# An antibody Fv against the DnaJ J domain

The surface covered by the binder lay on the J domain of the chaperone DnaJ from Synechococcus elongatus. It was mostly helical and mixed charged side chains with aromatic and aliphatic ones. All structures and binding outcomes described here were predicted, and none was measured.

Target sequence: DYYALLGIPQSADQAAIKAAFRKLARQCHPDLNPGDRQAEERFKQISEAYEILSDPDRRAEYQRFS

Starting Fv: VH: QVQLVQSGAEVKKPGSSVKVSCKASGYDNDFVAYSWVRQAPGQGLEWIGGILPDFDKANYNAKFQGRVTITVDKSTTTAYMELSSLRSEDTAVYFCARRNIGPRYSGMKVWGQGTTVTVSS VL: DIQMTQSPSSLSASVGDRVTITCKASQSIDKDLAWYQQKPGKAPKFLIYATSNRASGVPDRFSGSGSGTDFTLTISSLQPEDFATYFCQQYESTPRTFGQGTKLEIK

Predicted starting complex, target first:
């Protein structure tokens, strides 16, 4: 669940989605955590969630099929 | 759209330092990274390092560690790369580039025009 | 460091030809690969990201494929403006590394 990955409610607006991603990225971005495979995996997960939820069309499609 | 405008060409003597600027205009600073890449005459591209302005964190290619400092002035949206203890092998065009910090945009989407640095005795 | 090796180093081709450039990584980079086009005296131009996604404004004749360690850039019908040097670049890990480049000459 992409909302759970970002730690936000399904009702979150775009500003809240962006803020959640920024906070998590600060913790686990690969450039900040070189060689840390757990951080890298976490960053890929939150990046996928952000890619879908930050695009209104992809977000609407995700909600329709989930 | 986003533009990156770099400072002008430099001619330097061995042992000196050079500081190249890269001013960004027309964009939002959120979720971006700056990178510095150089290209010696007739050669390929070499990544020097980068900086994540939101986190004030720079990382460097080990080849340049100890000789390079990358910074950003957020108030002017200007990135800087300073390379010290210059040698003739440092003669190159130095590019700044901007990328998104997400995986899908981790490629260097926007490039500055390049700054020629010539190191000669 | 992840080494990126391009093949060939240079090639000549005619307008209309299908051209293939390969890029091998010394270890898996998943799909974290970009391609750049560079014309003489110019900055590199962002062409392909995430192995196969064309950047905005890049013509359909450019395509990328691959995963893991083996990647390909294909130009399906070469045009005169495609004369350039092409670089692959991995962004799976730090330091970011580029292939040595492939110089494409148009006959």
């Amino acid at each position: 669940d992409y909302y759970a990955l970002l730690g936000i409610p399904q009702s979150a607006d775009q500003a809240a989605i962006k803020a959640a991603f920024r906070k998590l990225a600060r913790q686990c971005h690969p450039d900040l955590n070189p060689g840390d495979r757990q951080a890298e995996e976490r960053f890929k997960q939150i990046s996928e969630a952000y890619e879908i939820l930050s695009d209104p069309d992809r977000r609407a499609e995700y909600q329709r099929f989930s | 759209q986003v533009q990156l405008v770099q400072s002008g060409a430099e001619v330097k003597k061995p042992g000196s330092s050079v500081k190249v600027s890269c001013k960004a205009s027309g964009y939002d600073n959120d979720f971006v990274a700056y990178s510095w890449v150089r290209q010696a005459p007739g050669q390929g591209l070499e990544w020097i390092g980068g900086i994540l302005p939101d986190f004030d964190k720079a990382n460097y290619n080990a080849k340049f560690q100890g000789r390079v400092t990358i910074t950003v002035d957020k108030s002017t949206t200007t990135a800087y790369m300073e390379l010290s203890s210059l040698r003739s092998e440092d003669t190159a065009v130095y590019f700044c580039a901007r990328r998104n910090i997400g995986p899908r945009y981790s490629g260097m989407k926007v490039w500055g025009q390049g700054t020629t640095v010539t190191v000669s005795s | 460091d992840i080494q990126m090796t391009q093949s060939p180093s240079s090639l000549s081709a005619s307008v209309g030809d299908r051209v293939t450039i390969t890029c091998k990584a010394s270890q898996s980079i998943d799909k974290d690969l970009a391609w750049y086009q560079q014309k003489p005296g110019k900055a590199p131009k962002f062409l392909i990201y995430a192995t196969s996604n064309r950047a905005s404004g890049v013509p359909d004749r450019f395509s990328g494929s691959g995963s893991g360690t083996d990647f390909t850039l294909t130009i399906s019908s070469l045009q005169p403006e495609d004369f350039a040097t092409y670089f692959c670049q991995q962004y799976e890990s730090t330091p970011r590394t580029f292939g040595q480049g492939t110089k494409l000459e148009i006959k």

Residues were numbered sequentially along each chain. Binder residues are marked heavy or light, and unmarked residues belong to the target.

## The heavy-chain loops

Heavy F31L replaced an aromatic ring in CDR-H1 with a smaller, branched side chain. No original residue had assignable contacts, because the starting design could not be placed reliably on the target. Swapping in leucine was predicted to leave an about equally good binder. Heavy L31 lay against F21 and R22, but the mutation was not kept.

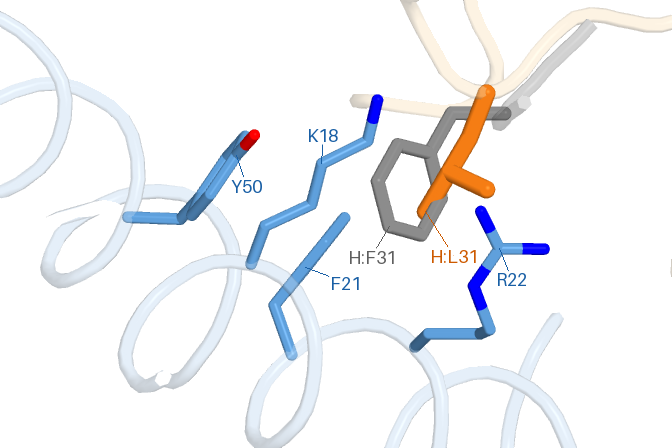
Heavy F31L is shown with the old side chain in gray, the new one in orange, and target K18, F21, R22 and Y50 in blue. In every panel, a dashed line is a polar contact in that particular model; the text follows the consensus of the predictions, so the two can differ.

Heavy F31Y added a hydroxyl to the same ring. Its computed effect was unfavorable for binding. The variant's placement was also uncertain, so contacts could not explain the loss.

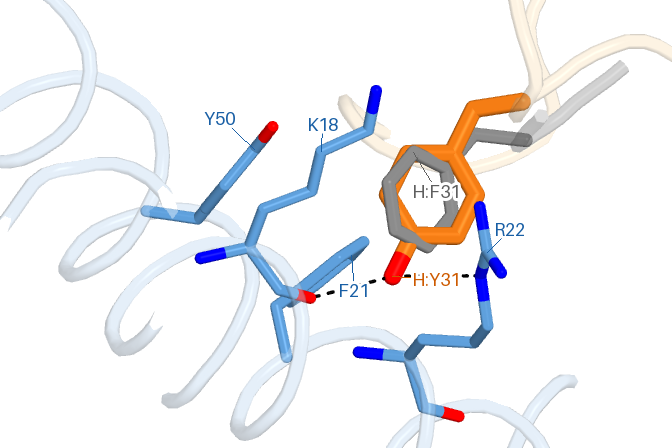
Heavy F31Y is shown with target K18, F21, R22 and Y50.

Heavy D30Q exchanged the neighboring acid for a neutral amide. Modelled recognition of the target was essentially unchanged, and no dependable binding mode emerged.

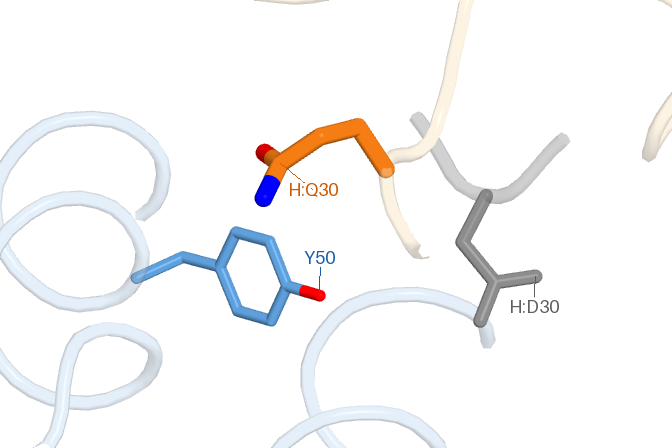
Heavy D30Q is shown with target Y50, the old binder superposed on the new pose.

Heavy D54N and heavy R104I removed a negative charge from CDR-H2 and a positive charge from CDR-H3. This variant was predicted to bind less tightly than the working design. Its geometry was unresolved, and neither mutation could be blamed individually.

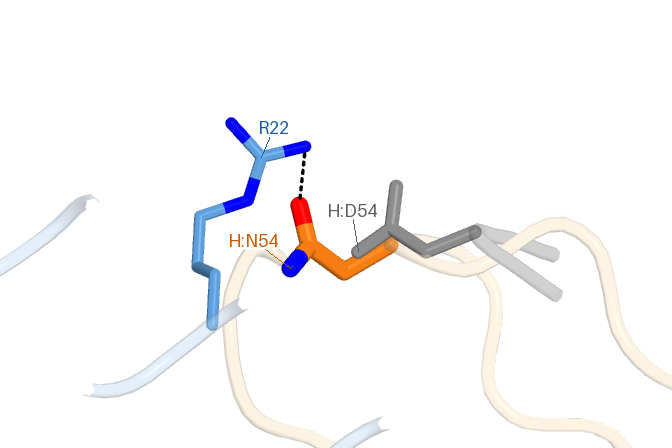
Heavy D54N is shown with target R22.

Heavy F31L was next combined with heavy R104I, placing aliphatic side chains in two loops. The interface was computed to bind about as well as before, again without a trustworthy orientation.

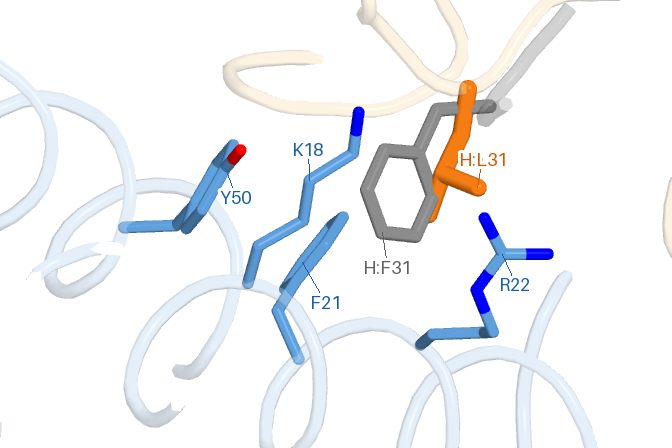
Heavy F31L is shown with target K18, F21, R22 and Y50.

Heavy R99Y substituted an aromatic residue for an arginine at the base of CDR-H3. It seemed to leave predicted affinity intact. Placement remained uncertain, and the starting sequence was still the working design.

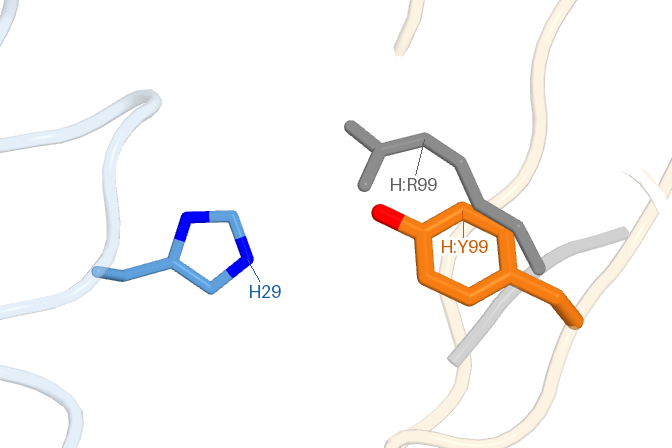
Heavy R99Y is shown with target H29, the old binder superposed on the new pose.

Heavy R104P replaced the other CDR-H3 arginine with proline. The swap gave a stronger predicted binder, which became the working design. Heavy P104 made no persistent contact with the target, although contacts elsewhere could now be assigned. Proline restricts backbone rotation and may have favored a loop shape suited to binding. Charge removal alone seemed a less likely reason, since neither variant containing heavy R104I had improved.

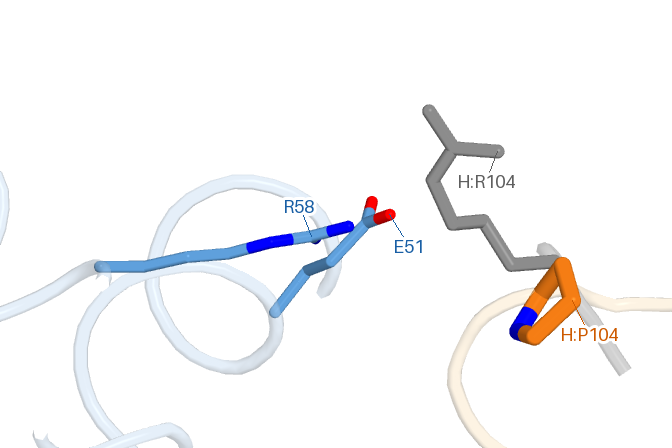
Heavy R104P is shown with target E51 and R58.

## The basic helix and the segment around D31

Heavy F31L was revisited in the proline-containing design, where the phenylalanine rested against K18, F21, R22 and Y50. Predicted recognition was poorer. Leucine lost R22, and heavy D30 no longer lay against K18, although heavy L52 reached H29 and heavy D54 settled against R22. The broad ring probably filled this patch better than leucine could.

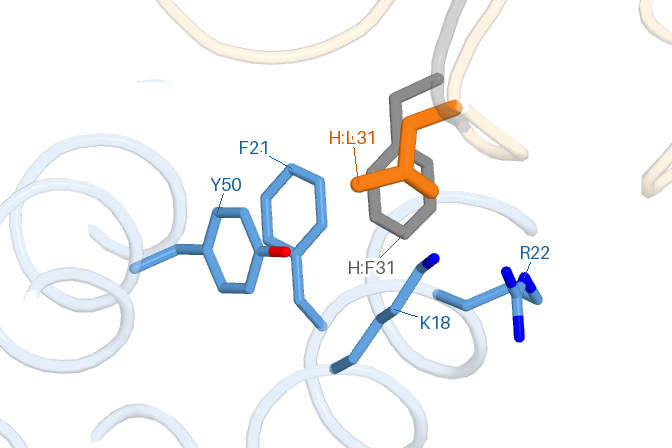
Heavy F31L is shown with target K18, F21, R22 and Y50.

Heavy R99E reversed the charge of a residue that formed a salt bridge with D31. The variant was expected to bind about as tightly as the working design and was not adopted. Glutamate found no lasting partner and heavy L52 left D31, while heavy N59 gained a hydrogen bond to the D31 backbone. The bridge appeared dispensable, perhaps because light R96 also paired with D31.

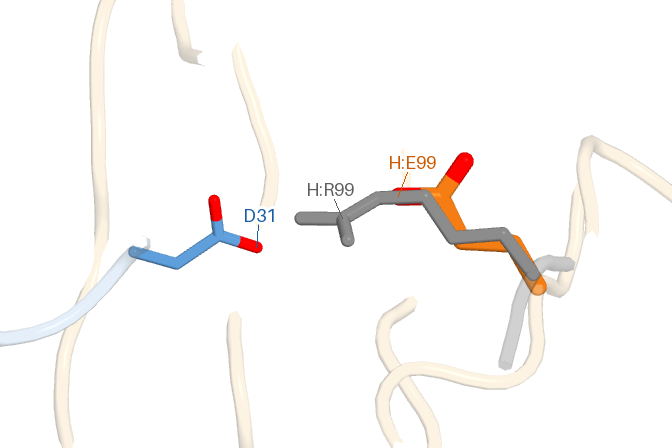
Heavy R99E is shown with target D31.

Heavy D54Q neutralized and lengthened an aspartate that formed a salt bridge with R22. The modelled interface bound worse. Glutamine only grazed R22 and R26, and a new hydrogen bond from heavy N59 to the D31 backbone did not compensate. A negative charge probably suited this arginine-rich surface, consistent with the earlier loss in the variant containing heavy D54N.

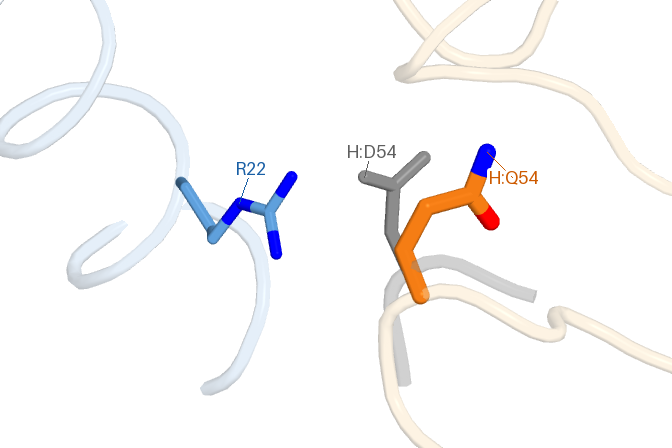
Heavy D54Q is shown with target R22.

Heavy F55H put a smaller, more polar ring where phenylalanine contacted A25, R26 and L32. It seemed to diminish predicted affinity sharply. The binder could no longer be positioned reliably, suggesting that hydrophobic contact here helped anchor it.

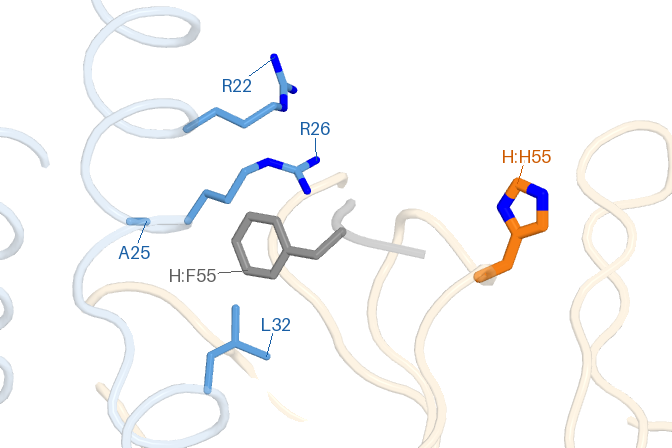
Heavy F55H is shown with target R22, A25, R26 and L32, the variant superposed on the earlier design's pose.

Heavy D30G and heavy D54P removed two acids, the first paired with K18 and R22 and the second with R22. Together they left a weaker predicted binder. Glycine merely brushed R22, and proline scarcely reached R26. Heavy F31 lost K18 and Y50, while heavy F55 gained H29. Lost charge pairing was a plausible cause, though both mutations also altered backbone flexibility and their effects were not separable.

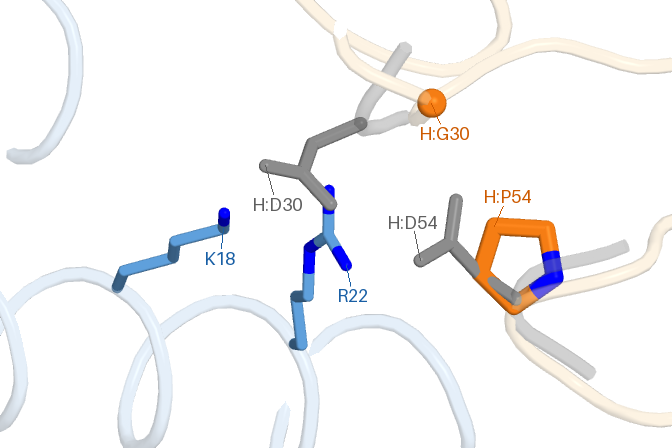
Heavy D30G and heavy D54P are shown with target K18 and R22.

Heavy R99A truncated the arginine paired with D31. The computed effect was roughly neutral, and the mutation was not kept. Alanine made no consistent contact, and heavy L52 again left D31. Like the glutamate variant, this suggested that the bridge contributed little.

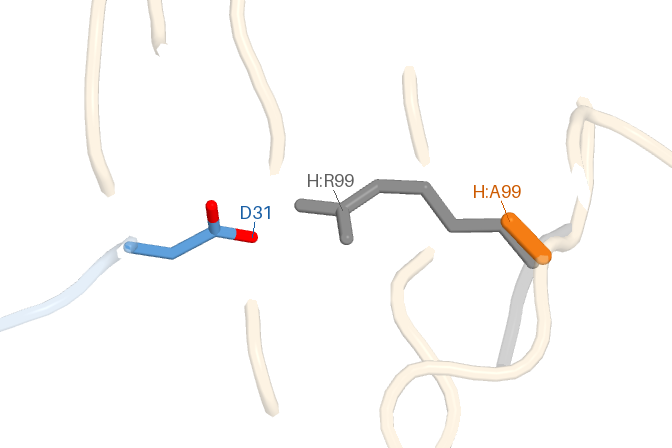
Heavy R99A is shown with target D31.

Heavy F55I and heavy I101L altered the ring over A25, R26 and L32 and an isoleucine that met H29 through packing and a backbone hydrogen bond. Predicted recognition was poorer. Heavy I55 retained only L32, and heavy L101 touched H29 without the hydrogen bond. Heavy D30 and heavy F31 both lost K18. New contacts of heavy F31 with A25, heavy D54 with R26 and heavy Y105 with P30 did not offset these losses. Reduced coverage of the helix may have mattered, but either mutation could have been responsible.

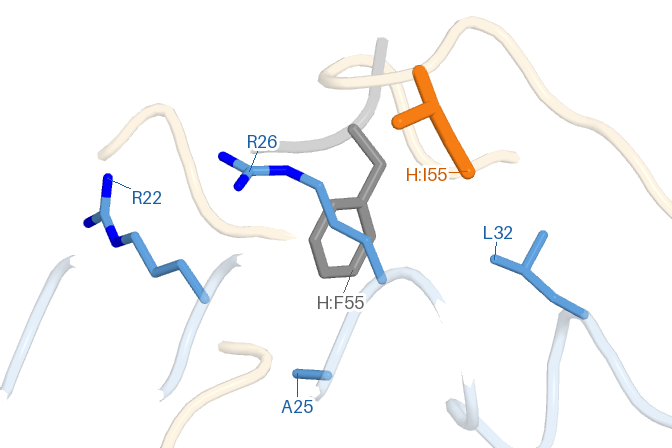
Heavy F55I is shown with target R22, A25, R26 and L32.

## The light-chain edge

Light T94V and light R96K changed two CDR-L3 residues, a threonine without a regular target contact and an arginine paired with D31. The variant was predicted to bind far more tightly than the working design, and both mutations were carried forward. Light V94 now lay against D31, and light K96 preserved the salt bridge. Heavy F55 added R22 and H29, and heavy N59 hydrogen-bonded to the D31 backbone, while heavy L52 left D31. A methyl in place of a hydroxyl, together with a slimmer cation, may have seated this segment better against both chains. Neither mutation was tested alone.

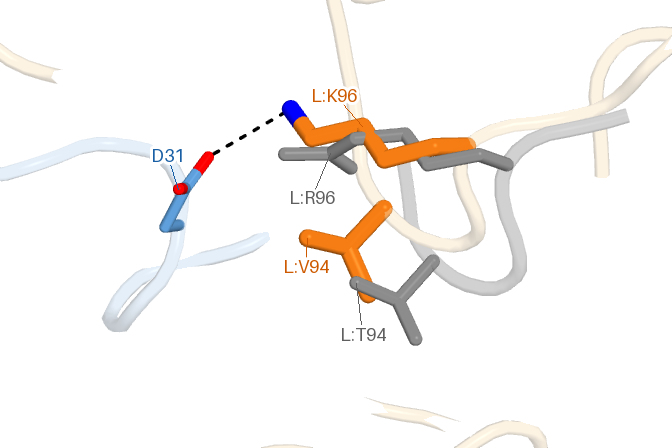
Light T94V and light R96K are shown with target D31.

## The aromatic contacts around R22

Heavy F31L and heavy F55Y altered two phenylalanines. The first contacted K18, F21, R22 and Y50, and the second spanned R22, A25, R26, H29 and L32, with a backbone hydrogen bond to R26. The modelled interface bound worse. Leucine kept only R22, while tyrosine touched R26 and L32 and hydrogen-bonded to the R22 backbone. Heavy L52 regained D31, but heavy D30 lost its salt bridges. The new hydrogen bond apparently could not make up for reduced packing and charge pairing.

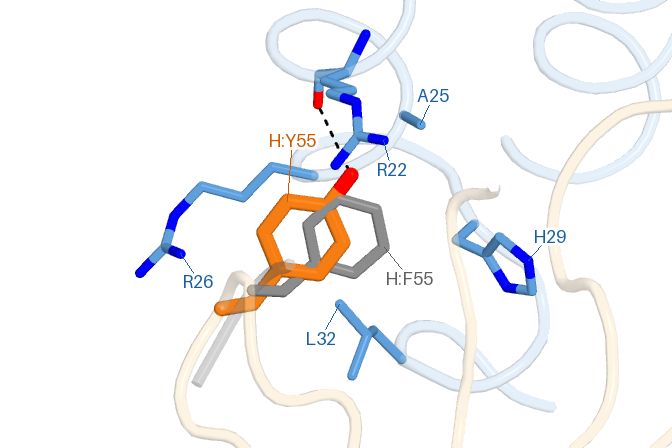
Heavy F55Y is shown with target R22, A25, R26, H29 and L32.

Heavy F31L alone removed the ring from K18, F21, R22 and Y50 in the same working design. It seemed to diminish predicted affinity. Leucine touched only F21, and heavy D30 lost its packing against K18 and its bridge to R22. The ring probably helped position the adjacent acid as well as covering the helix.

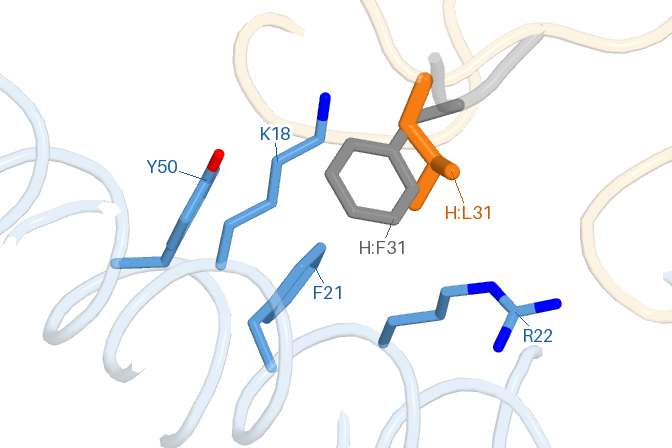
Heavy F31L is shown with target K18, F21, R22 and Y50.

## The whole interface

The best design carried heavy R104P, light T94V and light R96K. It was predicted to bind far better than the starting Fv, with moderate confidence in its interface.

Final Fv: VH: QVQLVQSGAEVKKPGSSVKVSCKASGYDNDFVAYSWVRQAPGQGLEWIGGILPDFDKANYNAKFQGRVTITVDKSTTTAYMELSSLRSEDTAVYFCARRNIGPPYSGMKVWGQGTTVTVSS VL: DIQMTQSPSSLSASVGDRVTITCKASQSIDKDLAWYQQKPGKAPKFLIYATSNRASGVPDRFSGSGSGTDFTLTISSLQPEDFATYFCQQYESVPKTFGQGTKLEIK

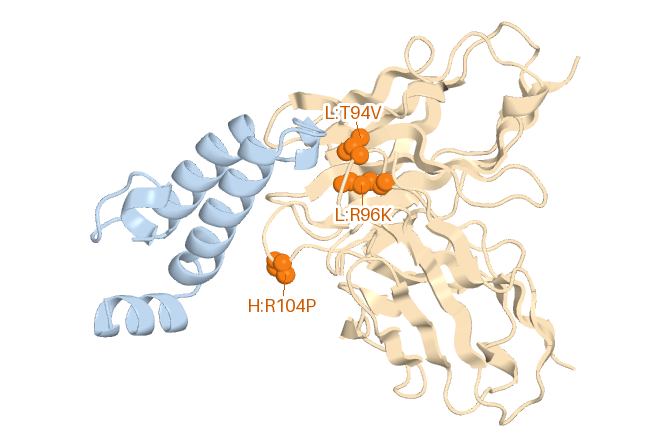
The final complex is shown with the target in pale blue, the binder in pale orange, and side chains that differ from the start as orange spheres.

Along the basic helix, the predictions favored phenylalanines at heavy 31 and heavy 55, flanked by aspartates at heavy 30 (facing K18 and R22) and heavy 54 (facing R22). In CDR-H3 they favored proline at heavy 104, probably for loop shape. Nearby, heavy P103 covered F21, S47, Y50 and E51, and heavy I101 held H29. Around D31 they favored a small hydrophobic residue at light 94 together with lysine at light 96, whereas heavy 99 tolerated every replacement tried. Once the binder had a defined position, the changes to avoid were aliphatic or more polar replacements for the two phenylalanines and removal of the acids beside them.